Biochemist: The surface this binder covers is a patch of strands and loops on a bacterial mRNA interferase, with both hydrophobic and charged side chains. The binder is a helical miniprotein of 94 residues.

The target sequence is: MRRGEIYLVNFGKKYNSEFGKIRPALIIQNDVANRNIDKVAFKGVTVMPMTSNSSGGDLRVKVLKRGNLEQTSEICINELCTLDVSRIELTVPLTTLSEEEMKEVETKLTKHLGL

The starting binder is: HHRTEGDREDDRRAFRMARDLYEGLAAGRVDAAELERGLEDILAQLNRQGDESSALVMRVQLNMARRGQSITPRRREGYLHALRNLMRRVAARQ

Folding the sequences together gives this model.
């Protein structure tokens, strides 16, 4: 997997009630981390969940339906999290962000983190 | 929150369907048409029982199967991964 790819991710009990939910999510960590995931004890992947509930604004980045992303969705900048790699439900991405979409994610994330 | 015996029966049915397709696919006994039908049947079962998350994963796999002419080793690995994870999820709910 590579930075900028969107996968189905099992958020499970970690972020919800005892009933899990599988959602699309953006791989946001850099590709050095992605290449070295088998070389560390904790195989964490930092992701941003997506939702089809449109709200817009400074904490959302819109991604139109395409490829295997079946619904127009928004990346939730303020909900980034690190999960075990075993929570990735696919071996190929649903789609990949364009350069323009990734730039918007980076801009909004930098602002959200006060950097 | 209480699960019914009907919910457990649904999960056992989904598990058996996933296991059967998994075993056939891993053994090379499943062609592209059989894979597509197997995924359709599993998806229908998951929709009937209201397992929306598992259905989403299987629908994506079905879309990929419908686009392919043959089952490459990489795609076989992807289908096996999804089926194994489905089996793990439904088994954990028992």
């Amino acid at each position: 997997m590579r930075r900028g790819e969107i996968y189905l991710v099992n958020f499970g009990k970690k972020y919800n009630s005892e009933f899990g939910k599988i959602r699309p999510a953006l791989i946001i960590q850099n590709d050095v981390a992605n290449r070295n995931i088998d070389k560390v004890a904790f195989k964490g992947v930092t992701v941003m969940p997506m939702t089809s509930n449109s709200s817009g604004g400074d904490l959302r980045v819109k991604v139109l339906k395409r490829g295997n992303l079946e619904q127009t969705s928004e990346i939730c900048i303020n909900e980034l999290c690190t999960l075990d790699v075993s929570r990735i439900e696919l071996t190929v991405p649903l789609t990949t962000l364009s350069e323009e979409e990734m730039k918007e994610v980076e801009t909004k994330l930098t602002k959200h983190l006060g950097l | 929150h209480h699960r019914t015996e009907g919910d457990r029966e649904d999960d056992r049915r989904a598990f058996r369907m996933a296991r059967d397709l998994y075993e056939g696919l891993a053994a090379g006994r499943v062609d592209a048409a059989e894979l597509e039908r197997g995924l359709e049947d599993i998806l229908a079962q998951l929709n009937r029982q209201g397992d929306e998350s598992s259905a989403l994963v299987m629908r994506v796999q079905l879309n990929m199967a419908r686009r392919g002419q043959s089952i490459t080793p990489r795609r076989r690995e992807g289908y096996l991964h999804a089926l194994r994870n489905l089996m793990r999820r439904v088994a954990a709910r028992q």

How is each variant judged?

Structural biologist: Against the incumbent, the best design so far, from which it is made. Nothing here is measured: structures and outcomes alike are computed predictions.

Biochemist: What happens with His1 to Leu and Val57 to His in the binder?

Structural biologist: The pair is predicted to be strongly deleterious. His1, in a loop, has no steady target contact, while Val57 on helix 3 rests against target Ile22 and Glu89. The variant has no reliable placement. A larger, polar histidine may fit that spot poorly, but neither replacement is tested alone.

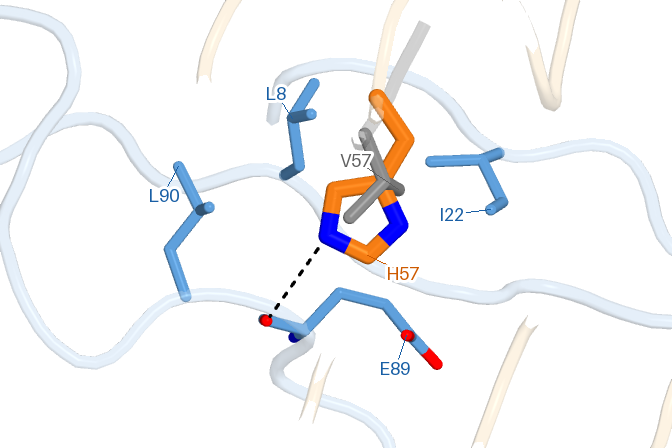
Val57 to His near target Leu8, Ile22, Glu89 and Leu90, with the old side chain gray, the new one orange and target residues blue. Each close-up shows one of several predicted models, with close polar atoms joined by dashes; the text follows the consensus of the predictions, so the two can differ.

Biochemist: And Arg59 to Tyr with Asn85 to Lys?

Structural biologist: That is expected to hurt badly. Binder Arg59, on helix 3, lies against target Glu70 and forms a salt bridge with it, while Asn85 on helix 4 hydrogen-bonds to target Glu89. No trustworthy complex emerges afterward. Tyrosine cannot supply arginine's charge, which is one possible cause.

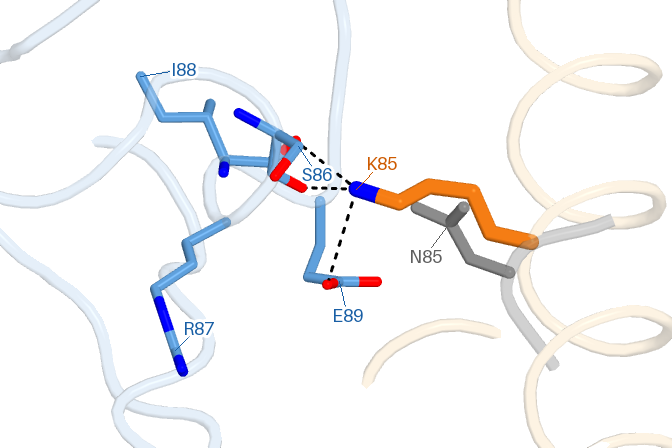
Asn85 to Lys beside target Ser86, Arg87, Ile88 and Glu89.

Biochemist: How about His1 to Phe with Arg89 to Val?

Structural biologist: The predicted effect is strongly deleterious. Binder Arg89, on helix 4, forms a salt bridge with target Glu89, which happens to share its number. The short, uncharged valine keeps no steady contact. Position 1 has none before or after, so the lost bridge is the likelier cause.

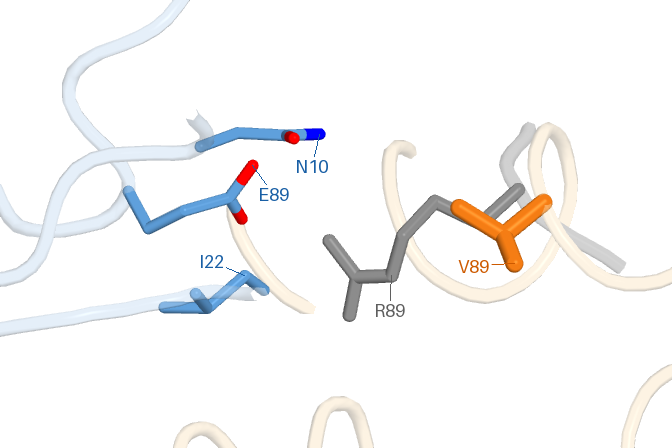
Binder Arg89 to Val, with target Asn10, Ile22 and Glu89.

Biochemist: What does Asn63 to Ile do?

Structural biologist: It is expected to hurt. Asn63 on helix 3 hydrogen-bonds to target Glu70, whereas isoleucine can only lean on it. Binder His81 gains contact with target Glu89, but that apparently does not make up for depriving a carboxylate of a polar partner.

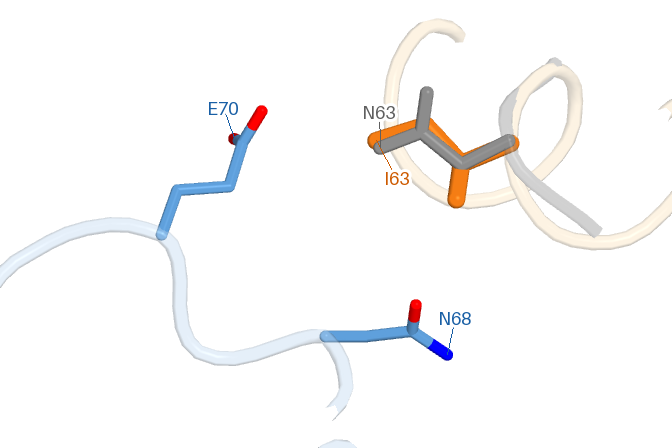
Asn63 to Ile beside target Asn68 and Glu70.

Biochemist: What about His1 to Trp with Arg89 to Met?

Structural biologist: This variant is predicted to be strongly deleterious. Position 1 again makes no lasting contact, and neither does the methionine that replaces the bridge to target Glu89. Methionine is long and flexible, so I infer that binder position 89 needs charge as well as reach.

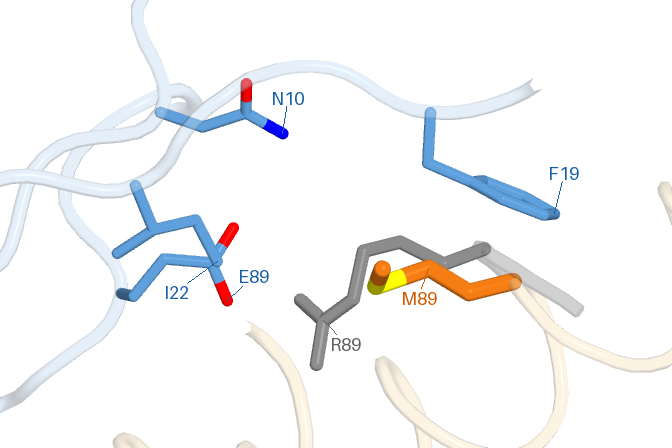
Binder Arg89 to Met, with target Asn10, Phe19, Ile22 and Glu89.

Biochemist: And Ser53 to Tyr with Arg67 to Asn?

Structural biologist: Together they are expected to hurt greatly. Both sit on helix 3, where Ser53 touches target Ile22 and hydrogen-bonds to its backbone, and Arg67 hydrogen-bonds to target Asn68. The variant cannot be placed with confidence. Tyrosine may be too bulky, or asparagine too short, but their effects cannot be separated.

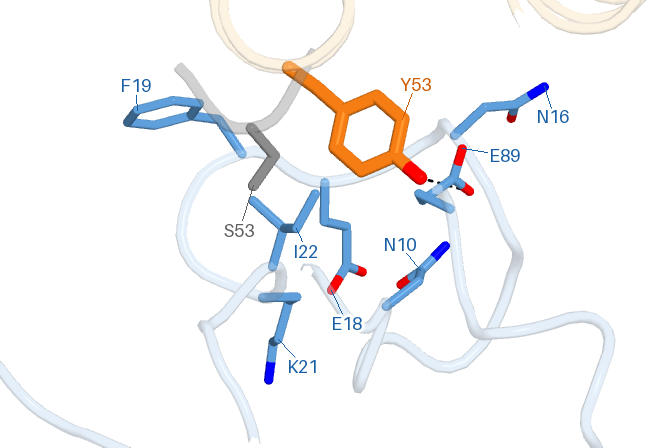
Ser53 to Tyr, with target residues including Phe19, Lys21 and Ile22.

Biochemist: How does Arg59 to Leu with Asn85 to Asp fare?

Structural biologist: It is predicted to be severely deleterious, so the starting design remains the incumbent. There is no dependable arrangement to inspect. Chemically, leucine cannot keep the salt bridge to target Glu70, and aspartate could repel target Glu89, to which the asparagine hydrogen-bonds.

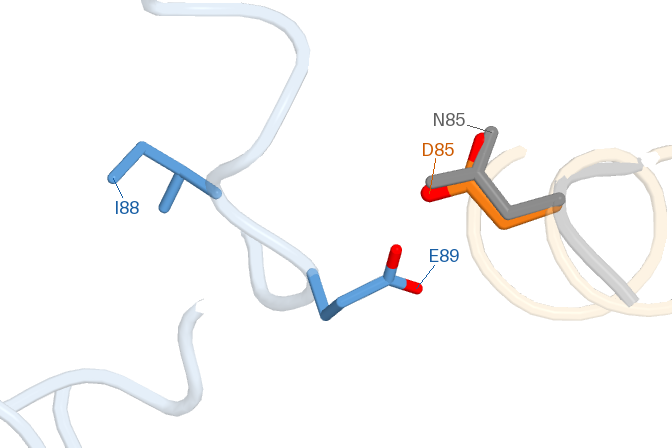
Asn85 to Asp near target Ile88 and Glu89, with the variant laid onto the earlier design's pose.

Biochemist: What about Leu56 to Tyr with Met64 to Glu?

Structural biologist: This pair is predicted to be beneficial, and the variant becomes the incumbent. On helix 3, Leu56 touches only target Leu8. Tyrosine keeps that contact, reaches target Glu70, and hydrogen-bonds to the backbone of target Asn68 and Glu70. Binder Met64 rests on target Val92, whereas glutamate only grazes Val92 and Asn68.

Nearby, binder Val57 and Gln61 gain contact with target Leu90, and binder Asn63 switches its hydrogen bond from Glu70 to Asn68, while some packing against both target glutamates is lost. Tyrosine's new bonds are a plausible explanation, though it is not tested alone.

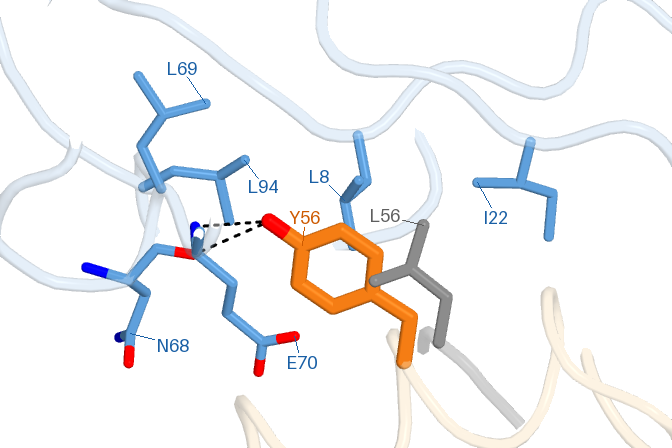
Leu56 to Tyr, with target residues including Leu8, Asn68 and Glu70.

Biochemist: On that background, what does Asn85 to Lys do alone?

Structural biologist: It is predicted to be neutral and is not kept. The residue still lies against target Glu89, but its hydrogen bond moves from that residue's backbone to the backbone of target Ser86. Binder His81 loses its bond to target Ile88, while binder Val57 and Arg59 regain packing. This tolerance points to Arg59 to Tyr as the problem in the earlier pair, although the background differs.

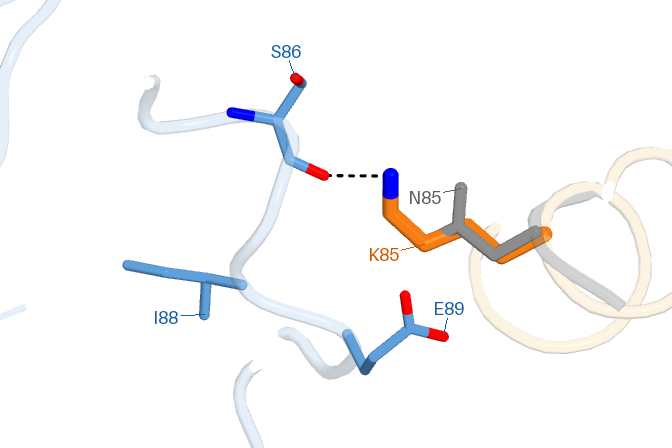
Asn85 to Lys beside target Ser86, Ile88 and Glu89.

Biochemist: And Tyr56 to Arg with Glu64 to Gln?

Structural biologist: Those replacements are expected to hurt. Arginine still touches target Leu8, but bonds to the backbone of target Ile22 instead of Asn68 and Glu70. Binder Val57 and Gln61 also lose target Leu90. Position 64 only brushes the target either way, so losing tyrosine probably matters more.

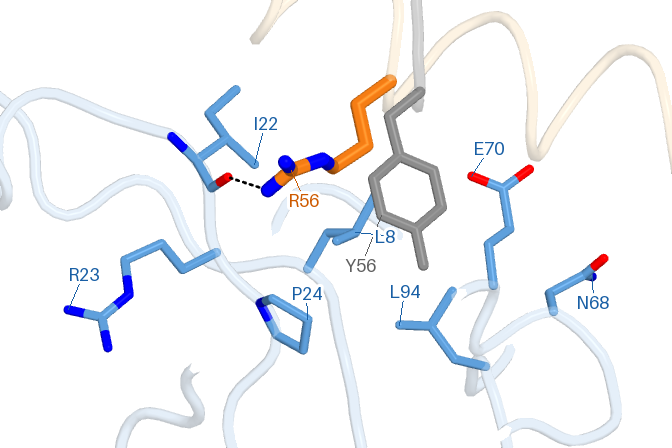
Tyr56 to Arg, with target residues including Leu8, Ile22, Asn68 and Glu70.

Biochemist: What comes of Arg59 to Gln?

Structural biologist: A deleterious effect is predicted. The salt bridge to target Glu70 gives way to a glancing contact, and binder Val57 and Gln61 lose their hold on target Leu90. This single replacement supports a need for positive charge at 59, consistent with the tyrosine and leucine variants.

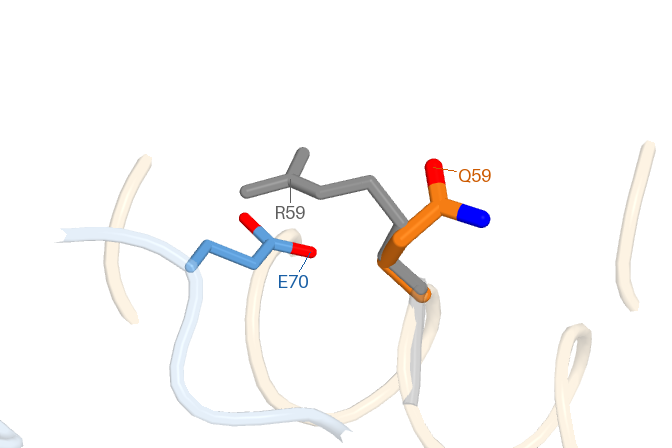
Arg59 to Gln beside target Glu70.

Biochemist: How about Gly78 to Ala with His81 to Arg?

Structural biologist: The combination is expected to hurt. On helix 4, position 78 hardly reaches target Thr91 in either form. Binder His81 lies against target Leu90 and Thr91 and hydrogen-bonds to the backbone of Ile88 and Glu89. Arginine retains only the Ile88 bond, suggesting that a compact ring suits this loop better.

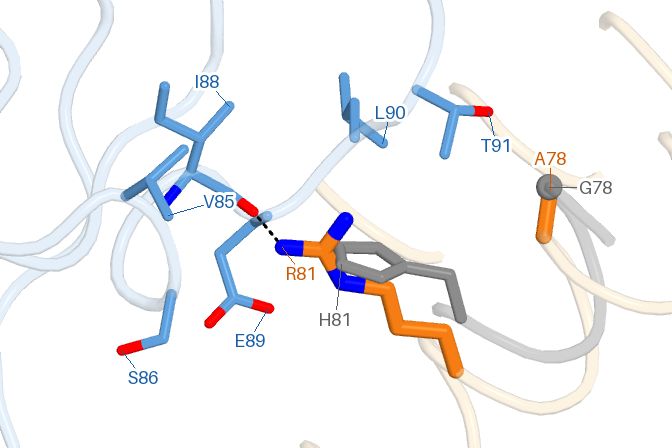
His81 to Arg and Gly78 to Ala, with target residues including Ile88, Glu89, Leu90 and Thr91.

Biochemist: What does Ser53 to Asp do?

Structural biologist: It is expected to help, and it joins Tyr56 and Glu64 in the incumbent. Aspartate keeps serine's packing and backbone hydrogen bond with target Ile22. Elsewhere, binder Arg3 now touches target Phe19, and binder Val57 regains target Glu89. Attraction to nearby target Lys21 might contribute, but the unchanged contacts at 53 do not explain the gain.

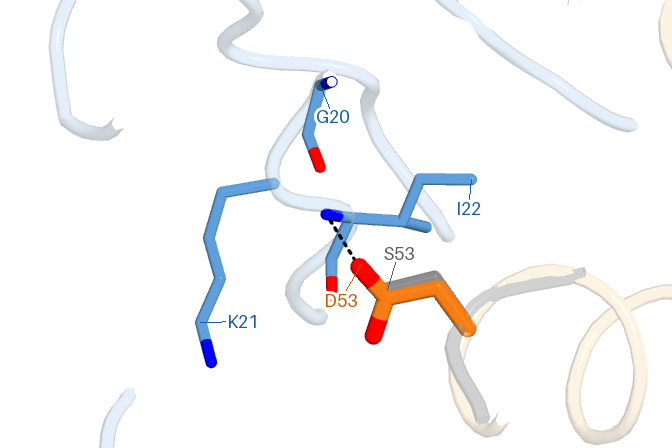
Ser53 to Asp beside target Gly20, Lys21 and Ile22.

Biochemist: And Asn63 to Tyr?

Structural biologist: That is predicted to be strongly deleterious. The incumbent's Asn63 hydrogen-bonds to target Asn68, and with tyrosine no convincing complex is found. Taken with the isoleucine result, this suggests that the position favors a small polar side chain.

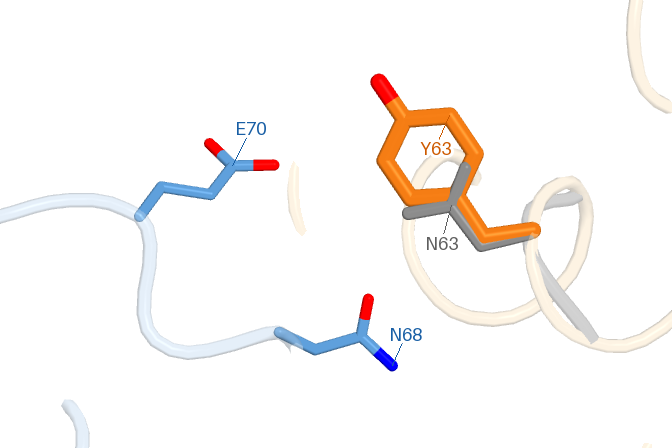
Asn63 to Tyr near target Asn68 and Glu70, with the variant laid onto the earlier design's pose.

Biochemist: What about His81 to Phe with Ala82 to Gly?

Structural biologist: The prediction is beneficial, and both enter the incumbent. Phenylalanine gives up histidine's two backbone hydrogen bonds but lies against target Glu89 as well as Leu90 and Thr91. Binder position 82 only skims Glu89 and Leu90 before and after. Ring packing may matter more here than those bonds, though glycine's share is unknown.

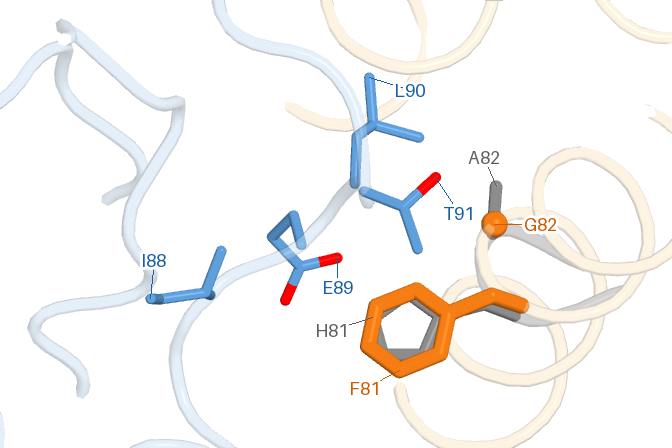
His81 to Phe and Ala82 to Gly beside target Ile88, Glu89, Leu90 and Thr91.

Biochemist: How does Tyr56 to Arg with Glu64 to Met fare?

Structural biologist: It is expected to hurt, so the incumbent stands. Arginine again keeps target Leu8 but trades the backbone bonds to Asn68 and Glu70 for one to Ile22. Binder Asp53 gains contact with target Lys21. At binder position 64, glutamate now rests on target Val92 and so does methionine, which again points to the loss of tyrosine.

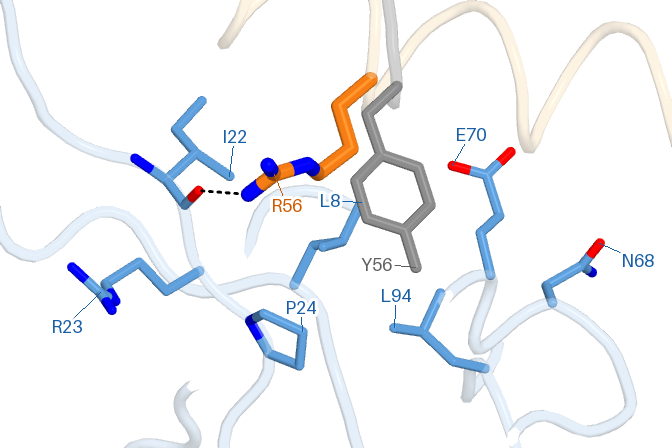
Tyr56 to Arg, with target residues including Leu8, Ile22, Pro24 and Glu70.

Biochemist: Which design is best overall?

Structural biologist: The one carrying Ser53 to Asp, Leu56 to Tyr, Met64 to Glu, His81 to Phe and Ala82 to Gly. It is predicted to be far better than the start, with a confidently modelled interface.

Its sequence is: HHRTEGDREDDRRAFRMARDLYEGLAAGRVDAAELERGLEDILAQLNRQGDEDSAYVMRVQLNEARRGQSITPRRREGYLFGLRNLMRRVAARQ

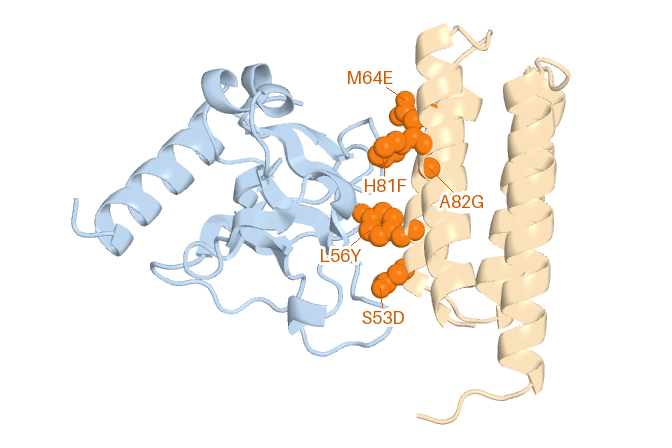
The final complex, with the target pale blue, the binder pale orange and side chains that differ from the start as orange spheres.

Biochemist: So what does this target want from a binder?

Structural biologist: The predictions favor hydrophobic packing from helices 3 and 4, bordered by polar contacts. Binder Val57 and Val60 between them cover target Leu8, Ile22, Leu90 and Leu94, although Val60 is never varied. Tyrosine at binder position 56 combines packing with backbone hydrogen bonds, and phenylalanine at 81 covers the target loop from Glu89 to Thr91. Each arrives with a partner, Glu64 or Gly82, whose own contribution is unresolved.

Around these, the predictions favor arginines at binder positions 59 and 89, facing target Glu70 and Glu89, along with aspartate at 53 beside target Ile22 and asparagine at 63 beside target Asn68. Binder position 85 tolerates asparagine or lysine. They disfavor removing either arginine's charge, putting isoleucine or tyrosine at 63 and, on the less certain evidence of paired replacements, arginine at 56 or 81, histidine at 57 and tyrosine at 53.